Target, a glutaredoxin domain-containing protein from Methanomicrobiales: MPKGPQLIVYTLEHCPNCELLKGFLKKSGLKYSERDLSSAESLTELRINGVFVNEAPVLQKKDDFFTSADLFPSGKMDEGHLAKLISGD

Starting nanobody, numbered sequentially along its chain: QLQLVESGGGLVQAGGSMRLSCAASRNIHITDMGWHRQAPGKQRELVAKIVLGYIYYADSVKGRFTISRDNTKNTVYLQMNSLKVEDTAVYYCAAKAFFEDDLYWGQGTQVTVSS

Predicted structure:
Amino acid sequence: MPKGPQLIVYTLEHCPNCELLKGFLKKSGLKYSERDLSSAESLTELRINGVFVNEAPVLQKKDDFFTSADLFPSGKMDEGHLAKLISGD
Amino acid sequence: QLQLVESGGGLVQAGGSMRLSCAASRNIHITDMGWHRQAPGKQRELVAKIVLGYIYYADSVKGRFTISRDNTKNTVYLQMNSLKVEDTAVYYCAAKAFFEDDLYWGQGTQVTVSS
Repeated sequence: MPKGPQLIVYTLEHCPNCELLKGFLKKSGLKYSERDLSSAESLTELRINGVFVNEAPVLQKKDDFFTSADLFPSGKMDEGHLAKLISGD
Repeated sequence: QLQLVESGGGLVQAGGSMRLSCAASRNIHITDMGWHRQAPGKQRELVAKIVLGYIYYADSVKGRFTISRDNTKNTVYLQMNSLKVEDTAVYYCAAKAFFEDDLYWGQGTQVTVSS
């Protein structure tokens, strides 16, 4: 049986990179759930999975987590990089 | 399971052109499609792929090969121009669903470039 949400974006308010990531996912046709990164539930889930972050966004694909540093290594959007990263190439 | 049906291979003279096609049996969740090849005595190598709409080529084929995808038919194409004897290989279609780890492979089609 498939697990629950398979793609989750953890976001904060006033987060330009969160909007860039969500825009990329939408134009790629990828459905996702959004969660508040600052909530106790999100911080607990991330900690349980060994994800210790101080920055949004965080992307969860099944059991894999990508931090802002993973998603935006140059500090800005590179859609080619992002496509390869989250596809598992 | 997903099945990939390749067509278009055969014999061609050096300098010639050939177009390969690969149709997927289902359209759902396939975000990565591409072509690999295996020449006699060599390891299978990537030729070209489309990943979430982004195109990648092996250096050895850049400028000569063009990959494209018809999303309405879930079919990927490889247009091969300026063919060289070194392009002789079995060409395999490969596809991956976004949430799956495993690649699906076609059975392969032989491309033979004669001088």

Every structure and outcome here is a computed view of the interface, not a laboratory measurement.

## Round 1: D32E

The binder's D32, in CDR1, lies near the target's D89, another negative charge. Is D32E predicted to be deleterious to binding?

Result: Yes, it is predicted to be deleterious, so the starting design remains the baseline. The variant has no reliable pose. A longer side chain may bring the like charges closer.

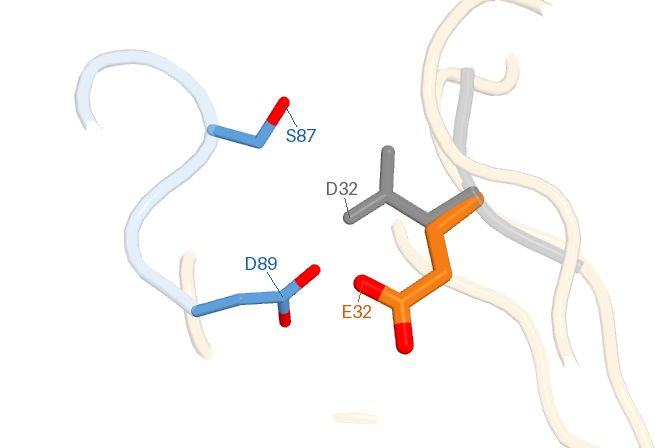
D32E laid onto the baseline's pose near target S87 and D89, with the old side chain gray, the new one orange and target residues blue. Each close-up shows one of several predicted models, with close polar atoms joined by dashes; the discussion ignores those that don't recur across predictions.

## Round 2: F99W

In CDR3, F99 rests against target Q6, L7, K61 and K62, with a backbone hydrogen bond to K62. Would F99W be expected to raise or lower binding?

Result: Raise it, most likely, and F99W joins the baseline. Tryptophan keeps those contacts and adds target P5, so its larger ring probably covers more of this patch.

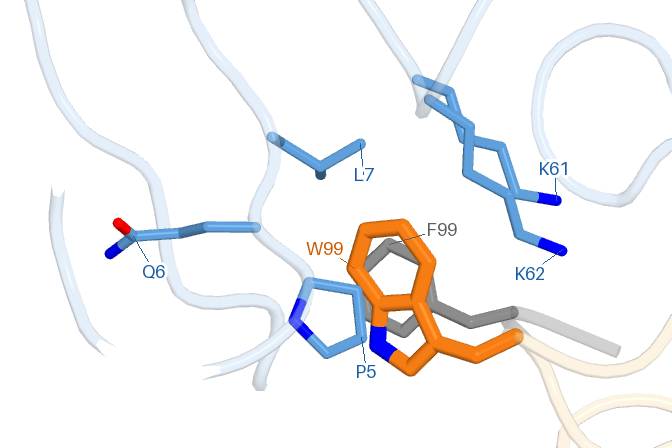
F99W beside target P5, Q6, L7, K61 and K62.

## Round 3: Y54V

In CDR2, Y54 touches E79, G80 and A83 on a target helix and hydrogen-bonds to E79. Does Y54V improve predicted binding?

Result: Yes, predicted binding rises sharply, and Y54V is carried forward. Valine still touches E79 and A83 but gives up G80 and the hydrogen bond. Binder L52 gains target F24 and S28, including a backbone hydrogen bond to S28, while binder F98 loses target S87. The smaller side chain may let CDR2 settle closer.

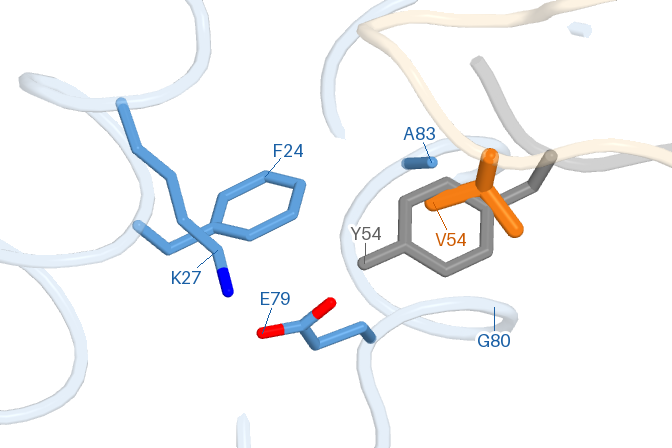
Y54V among target F24, K27, E79, G80 and A83.

## Round 4: V54W

The binder's V54 now sits against target E79 and A83. Might V54W make this a weaker binder?

Result: Yes, it is predicted to be far weaker, and valine stays. Tryptophan touches target E79, G80 and A83, and binder F98 regains target S87, but binder L52 loses its new contacts. This echoes tyrosine, suggesting that a large ring here holds CDR2 away.

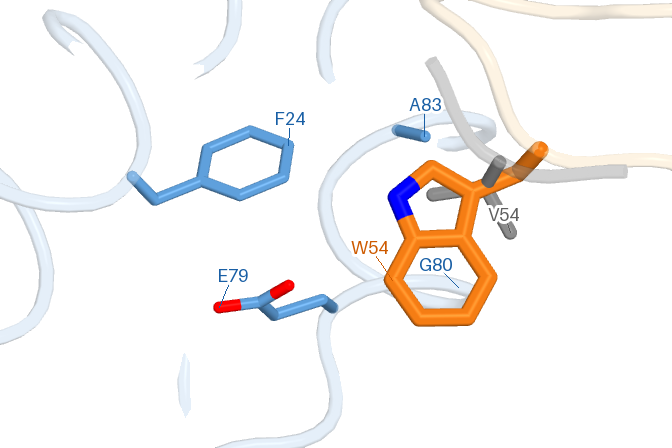
V54W with target F24, E79, G80 and A83.

## Round 5: F98Y

In CDR3, F98 nestles among target L7, L30, K61 and I86, with a backbone hydrogen bond to K61. How would F98Y change engagement with the target?

Result: It greatly weakens predicted engagement and is set aside. No dependable pose emerges. The added hydroxyl may be too bulky or too polar for this largely hydrophobic site.

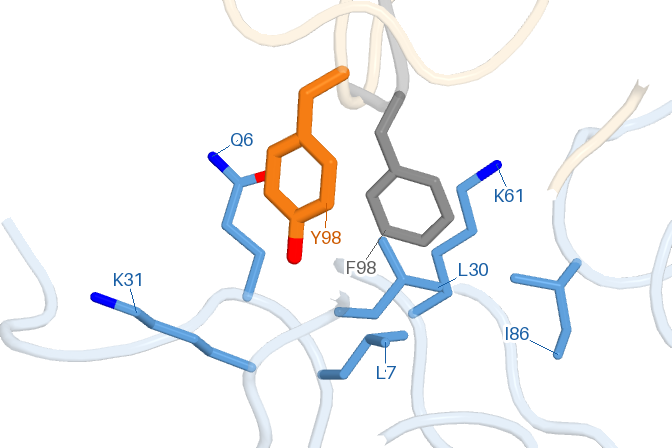
F98Y among target Q6, L7, L30, K31, K61 and I86.

## Round 6: D32W

In the current baseline, binder D32 hydrogen-bonds to target S87. Is D32W expected to harm binding?

Result: Yes, modelled binding suffers, so aspartate stays. Tryptophan contacts and hydrogen-bonds to target D89 instead, and binder V54 gains target G80. However, binder L52 loses target S87 and its bond to S28, which may outweigh the gains.

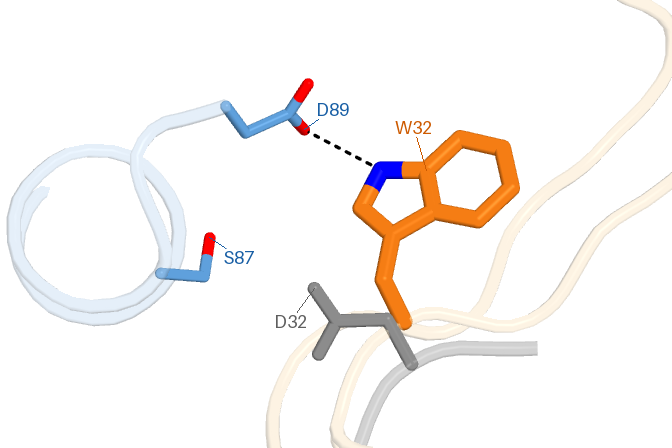
D32W next to target S87 and D89.

## Round 7: V54K

Binder V54 meets the target helix at E79 and A83. Relative to the baseline, would V54K be expected to raise or lower binding?

Result: Lower it, by a wide predicted margin, so the baseline holds. The variant cannot be placed with confidence. Although target E79 offers an opposite charge, lysine is probably too long and polar here.

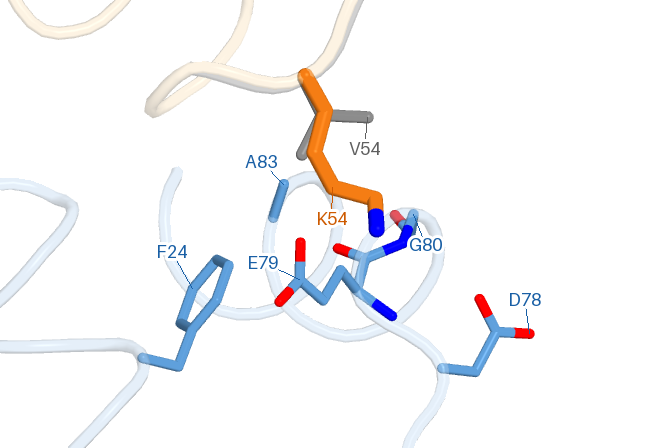
V54K laid onto the baseline's pose, with target F24, D78, E79, G80 and A83.

## Round 8: L52F

In CDR2, L52 touches target F24, S28, L30, A83, I86 and S87, with a backbone hydrogen bond to S28. Does L52F make the nanobody bind better?

Result: No, it is predicted to bind much worse, and leucine stays. The pose becomes uncertain. Phenylalanine is also hydrophobic, but its rigid ring may not fit between the target's helices.

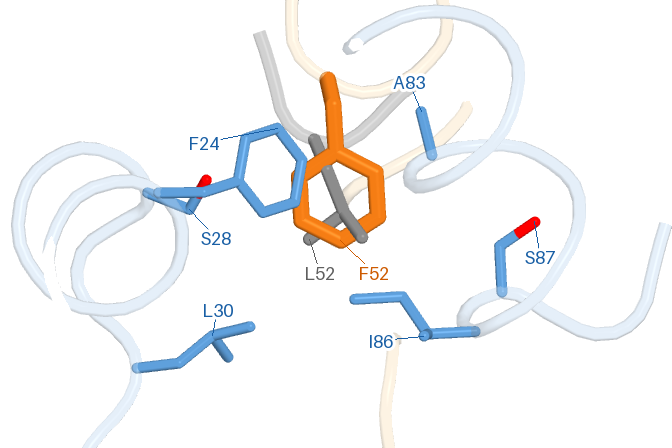
L52F amid target F24, S28, L30, A83, I86 and S87.

## Round 9: L52E

Binder L52's partners include the target's nonpolar F24, L30, A83 and I86. Would L52E leave the nanobody a weaker binder?

Result: Yes, a far weaker one in the prediction, and the mutation is dropped. No convincing pose is found. Burying a carboxylate among these side chains would likely be costly.

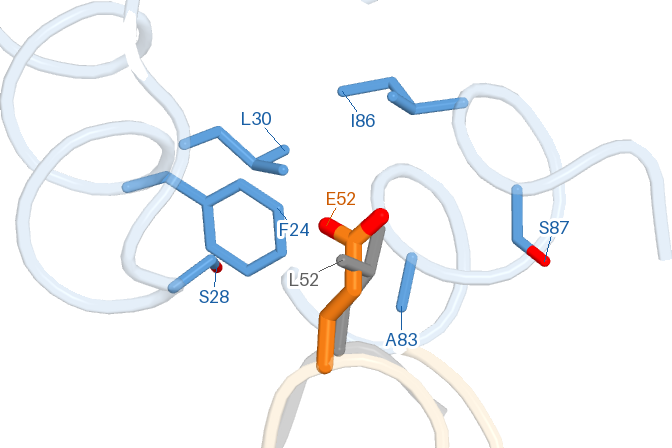
L52E laid onto the baseline's pose, with target F24, S28, L30, A83, I86 and S87.

## Round 10: K96T

In CDR3, K96 hydrogen-bonds to the backbone of target S87 and lies near the like charge of target K61. How would K96T alter engagement?

Result: It weakens computed engagement severely, so lysine stays. Threonine makes no lasting contact. Binder D32 and L52 both lose target S87, and L52 loses its bond to target S28. Lysine's reach seems to matter more than any repulsion.

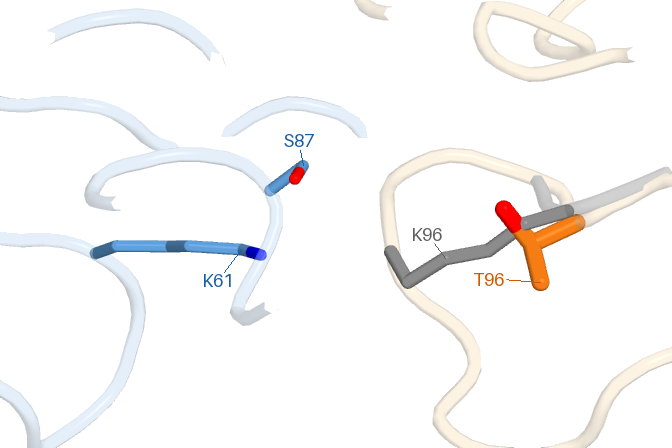
K96T near target K61 and S87.

## Round 11: Y56F

In CDR2, Y56 leans on target K84 and hydrogen-bonds to the backbone of target G80. Is Y56F deleterious to binding?

Result: No, it is predicted to be advantageous, and it enters the baseline. Phenylalanine lies against both G80 and K84 without the hydrogen bond. That bond may not have repaid the cost of stripping water from the hydroxyl.

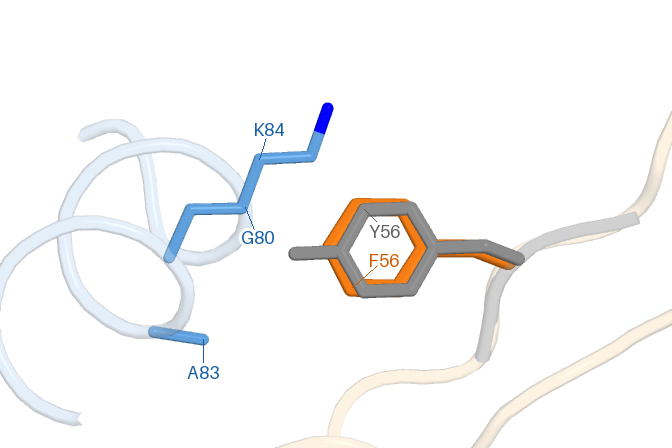
Y56F alongside target G80, A83 and K84.

## Round 12: K96L

Binder K96 still bonds to the backbone of target S87, close to target K61. Should K96L be expected to raise or lower binding?

Result: Lower it, most likely, leaving the baseline unchanged. Leucine only grazes S87. Binder D101 gains salt bridges to target K61 and K62, but binder F98 loses its backbone bond to K61. As with threonine, losing lysine's bond to S87 is a plausible cause.

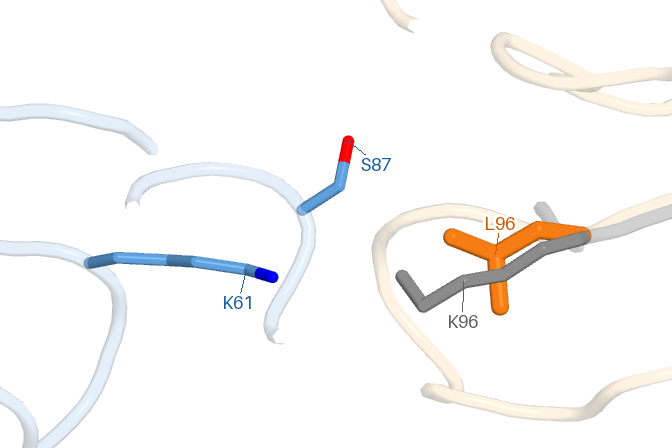
K96L with target K61 and S87.

## Round 13: D32P

The binder's D32 holds a hydrogen bond to target S87. Does D32P give better binding?

Result: No, predicted binding is worse, and D32 is kept. Proline only brushes S87. Binder I30 gains target L30, binder F98 gains S87 as L52 loses it, and binder K96 is no longer near target K61. These shifts apparently fail to replace the hydrogen bond.

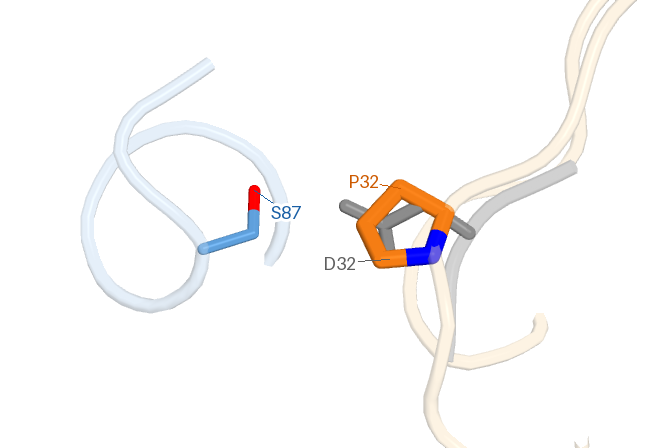
D32P beside target S87.

## Round 14: W99F

Binder W99 spans target P5, Q6, L7, K61 and K62. Might the reversal W99F make a weaker binder?

Result: Yes, it is predicted to be weaker, so tryptophan remains. Phenylalanine loses only P5 and keeps the backbone bond to K62. This agrees with round 2 and suggests that the extra reach matters.

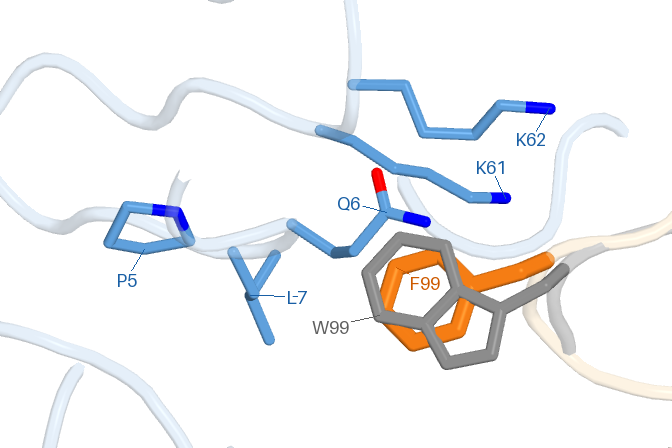
W99F against target P5, Q6, L7, K61 and K62.

## Round 15: L52M

Binder L52 sits among target F24, S28, L30, A83, I86 and S87. What would L52M do to engagement?

Result: It weakens modelled engagement and is not kept. Methionine retains every contact except L30. Its flexible chain probably adapts better than phenylalanine or glutamate, yet fills the site less well than branched leucine.

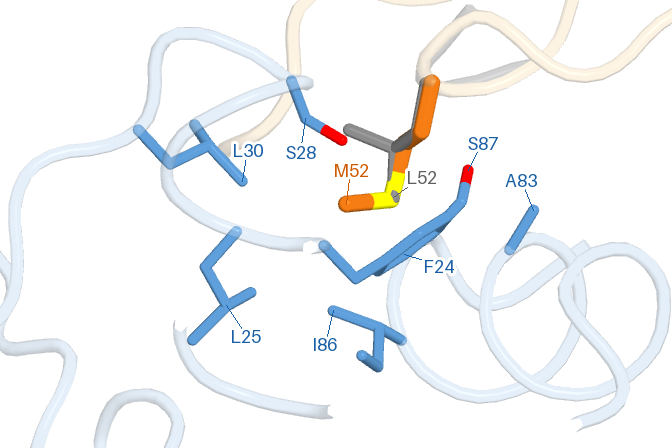
L52M among target F24, L25, S28, L30, A83, I86 and S87.

## Round 16: F98H

Binder F98 contacts target L7, L30, K61 and I86. Is F98H detrimental to binding?

Result: Yes, strongly so in the prediction, and the baseline stands. Histidine keeps only L30. Binder W99 also loses its packing and backbone bond with target K62, and binder L52 loses target S87. A smaller, polar ring seems to anchor CDR3 poorly.

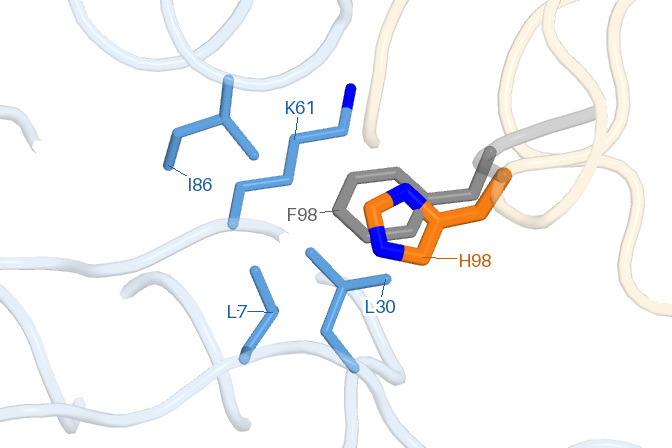
F98H with target L7, L30, K61 and I86.

## Round 17: F98E

Binder F98 lies against the target's hydrophobic L7, L30 and I86 and its positively charged K61. Would F98E be expected to raise or lower binding?

Result: Lower it, and the predicted drop is large, so F98 stays. Glutamate touches only L30 and forms no salt bridge with K61. The site appears to need nonpolar bulk.

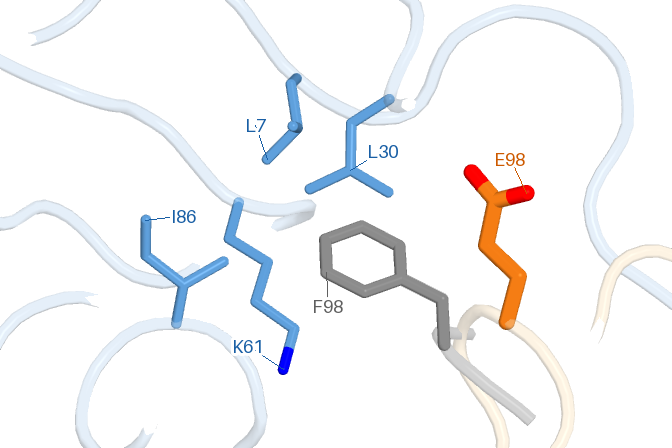
F98E near target L7, L30, K61 and I86.

## Round 18: V54D

In this baseline, binder V54 touches target F24 as well as E79 and A83. Does V54D help binding?

Result: No, computed binding falls steeply, and valine is retained. No trustworthy pose results. Aspartate is small, but its charge probably repels E79 and suits neither F24 nor A83.

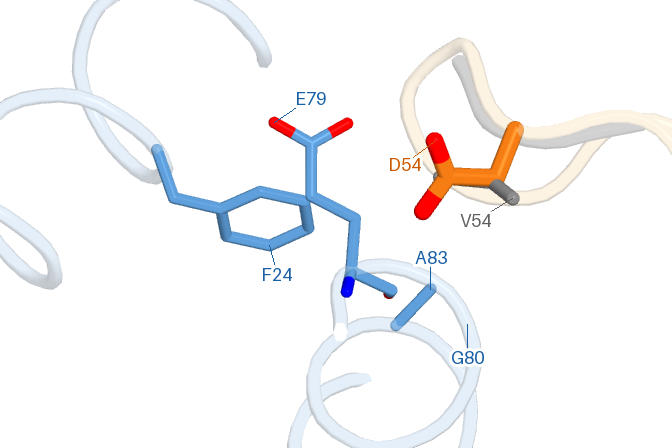
V54D laid onto the baseline's pose, with target F24, E79, G80 and A83.

## Round 19: K49H

In CDR2, K49 forms a salt bridge with target D89. Would K49H make the binder weaker?

Result: Yes, it is expected to be weaker, and lysine stays. Histidine has no consistent target contact. Being shorter and mostly uncharged, it likely cannot sustain the bridge.

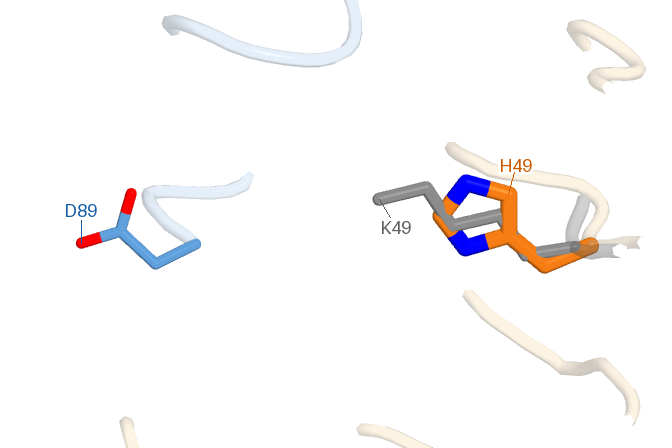
K49H near target D89.

## The best design

The best of the series carries Y54V, Y56F and F99W. It has a confidently modelled interface and is predicted to bind far better than the start.

Its sequence: QLQLVESGGGLVQAGGSMRLSCAASRNIHITDMGWHRQAPGKQRELVAKIVLGVIFYADSVKGRFTISRDNTKNTVYLQMNSLKVEDTAVYYCAAKAFWEDDLYWGQGTQVTVSS

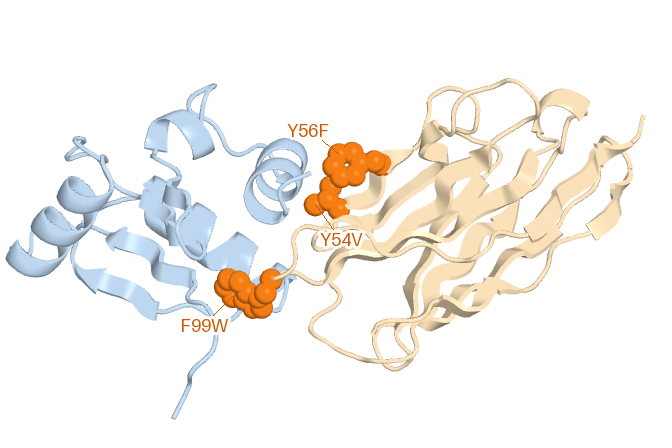
The whole final complex, with the target pale blue, the binder pale orange and the side chains changed by Y54V, Y56F and F99W as orange spheres.

## What this target wants

The predictions favor a closely fitted hydrophobic core: leucine at binder position 52, between the target's helices, and phenylalanine at 98, against target L7, L30, K61 and I86. Around that core they favor small, nonpolar valine at 54, phenylalanine over tyrosine at 56, and tryptophan at 99 to reach target P5.

Among the binder's polar residues, they favor keeping D32 and K96 for their hydrogen bonds to target S87, and K49 for its salt bridge with target D89. They disfavor large rings or charges at 54, polar groups at 98, and changes of shape or charge at 52. They also disfavor the uncharged replacements tried at 32 and 96, even though each removes a charge that matches one nearby on the target.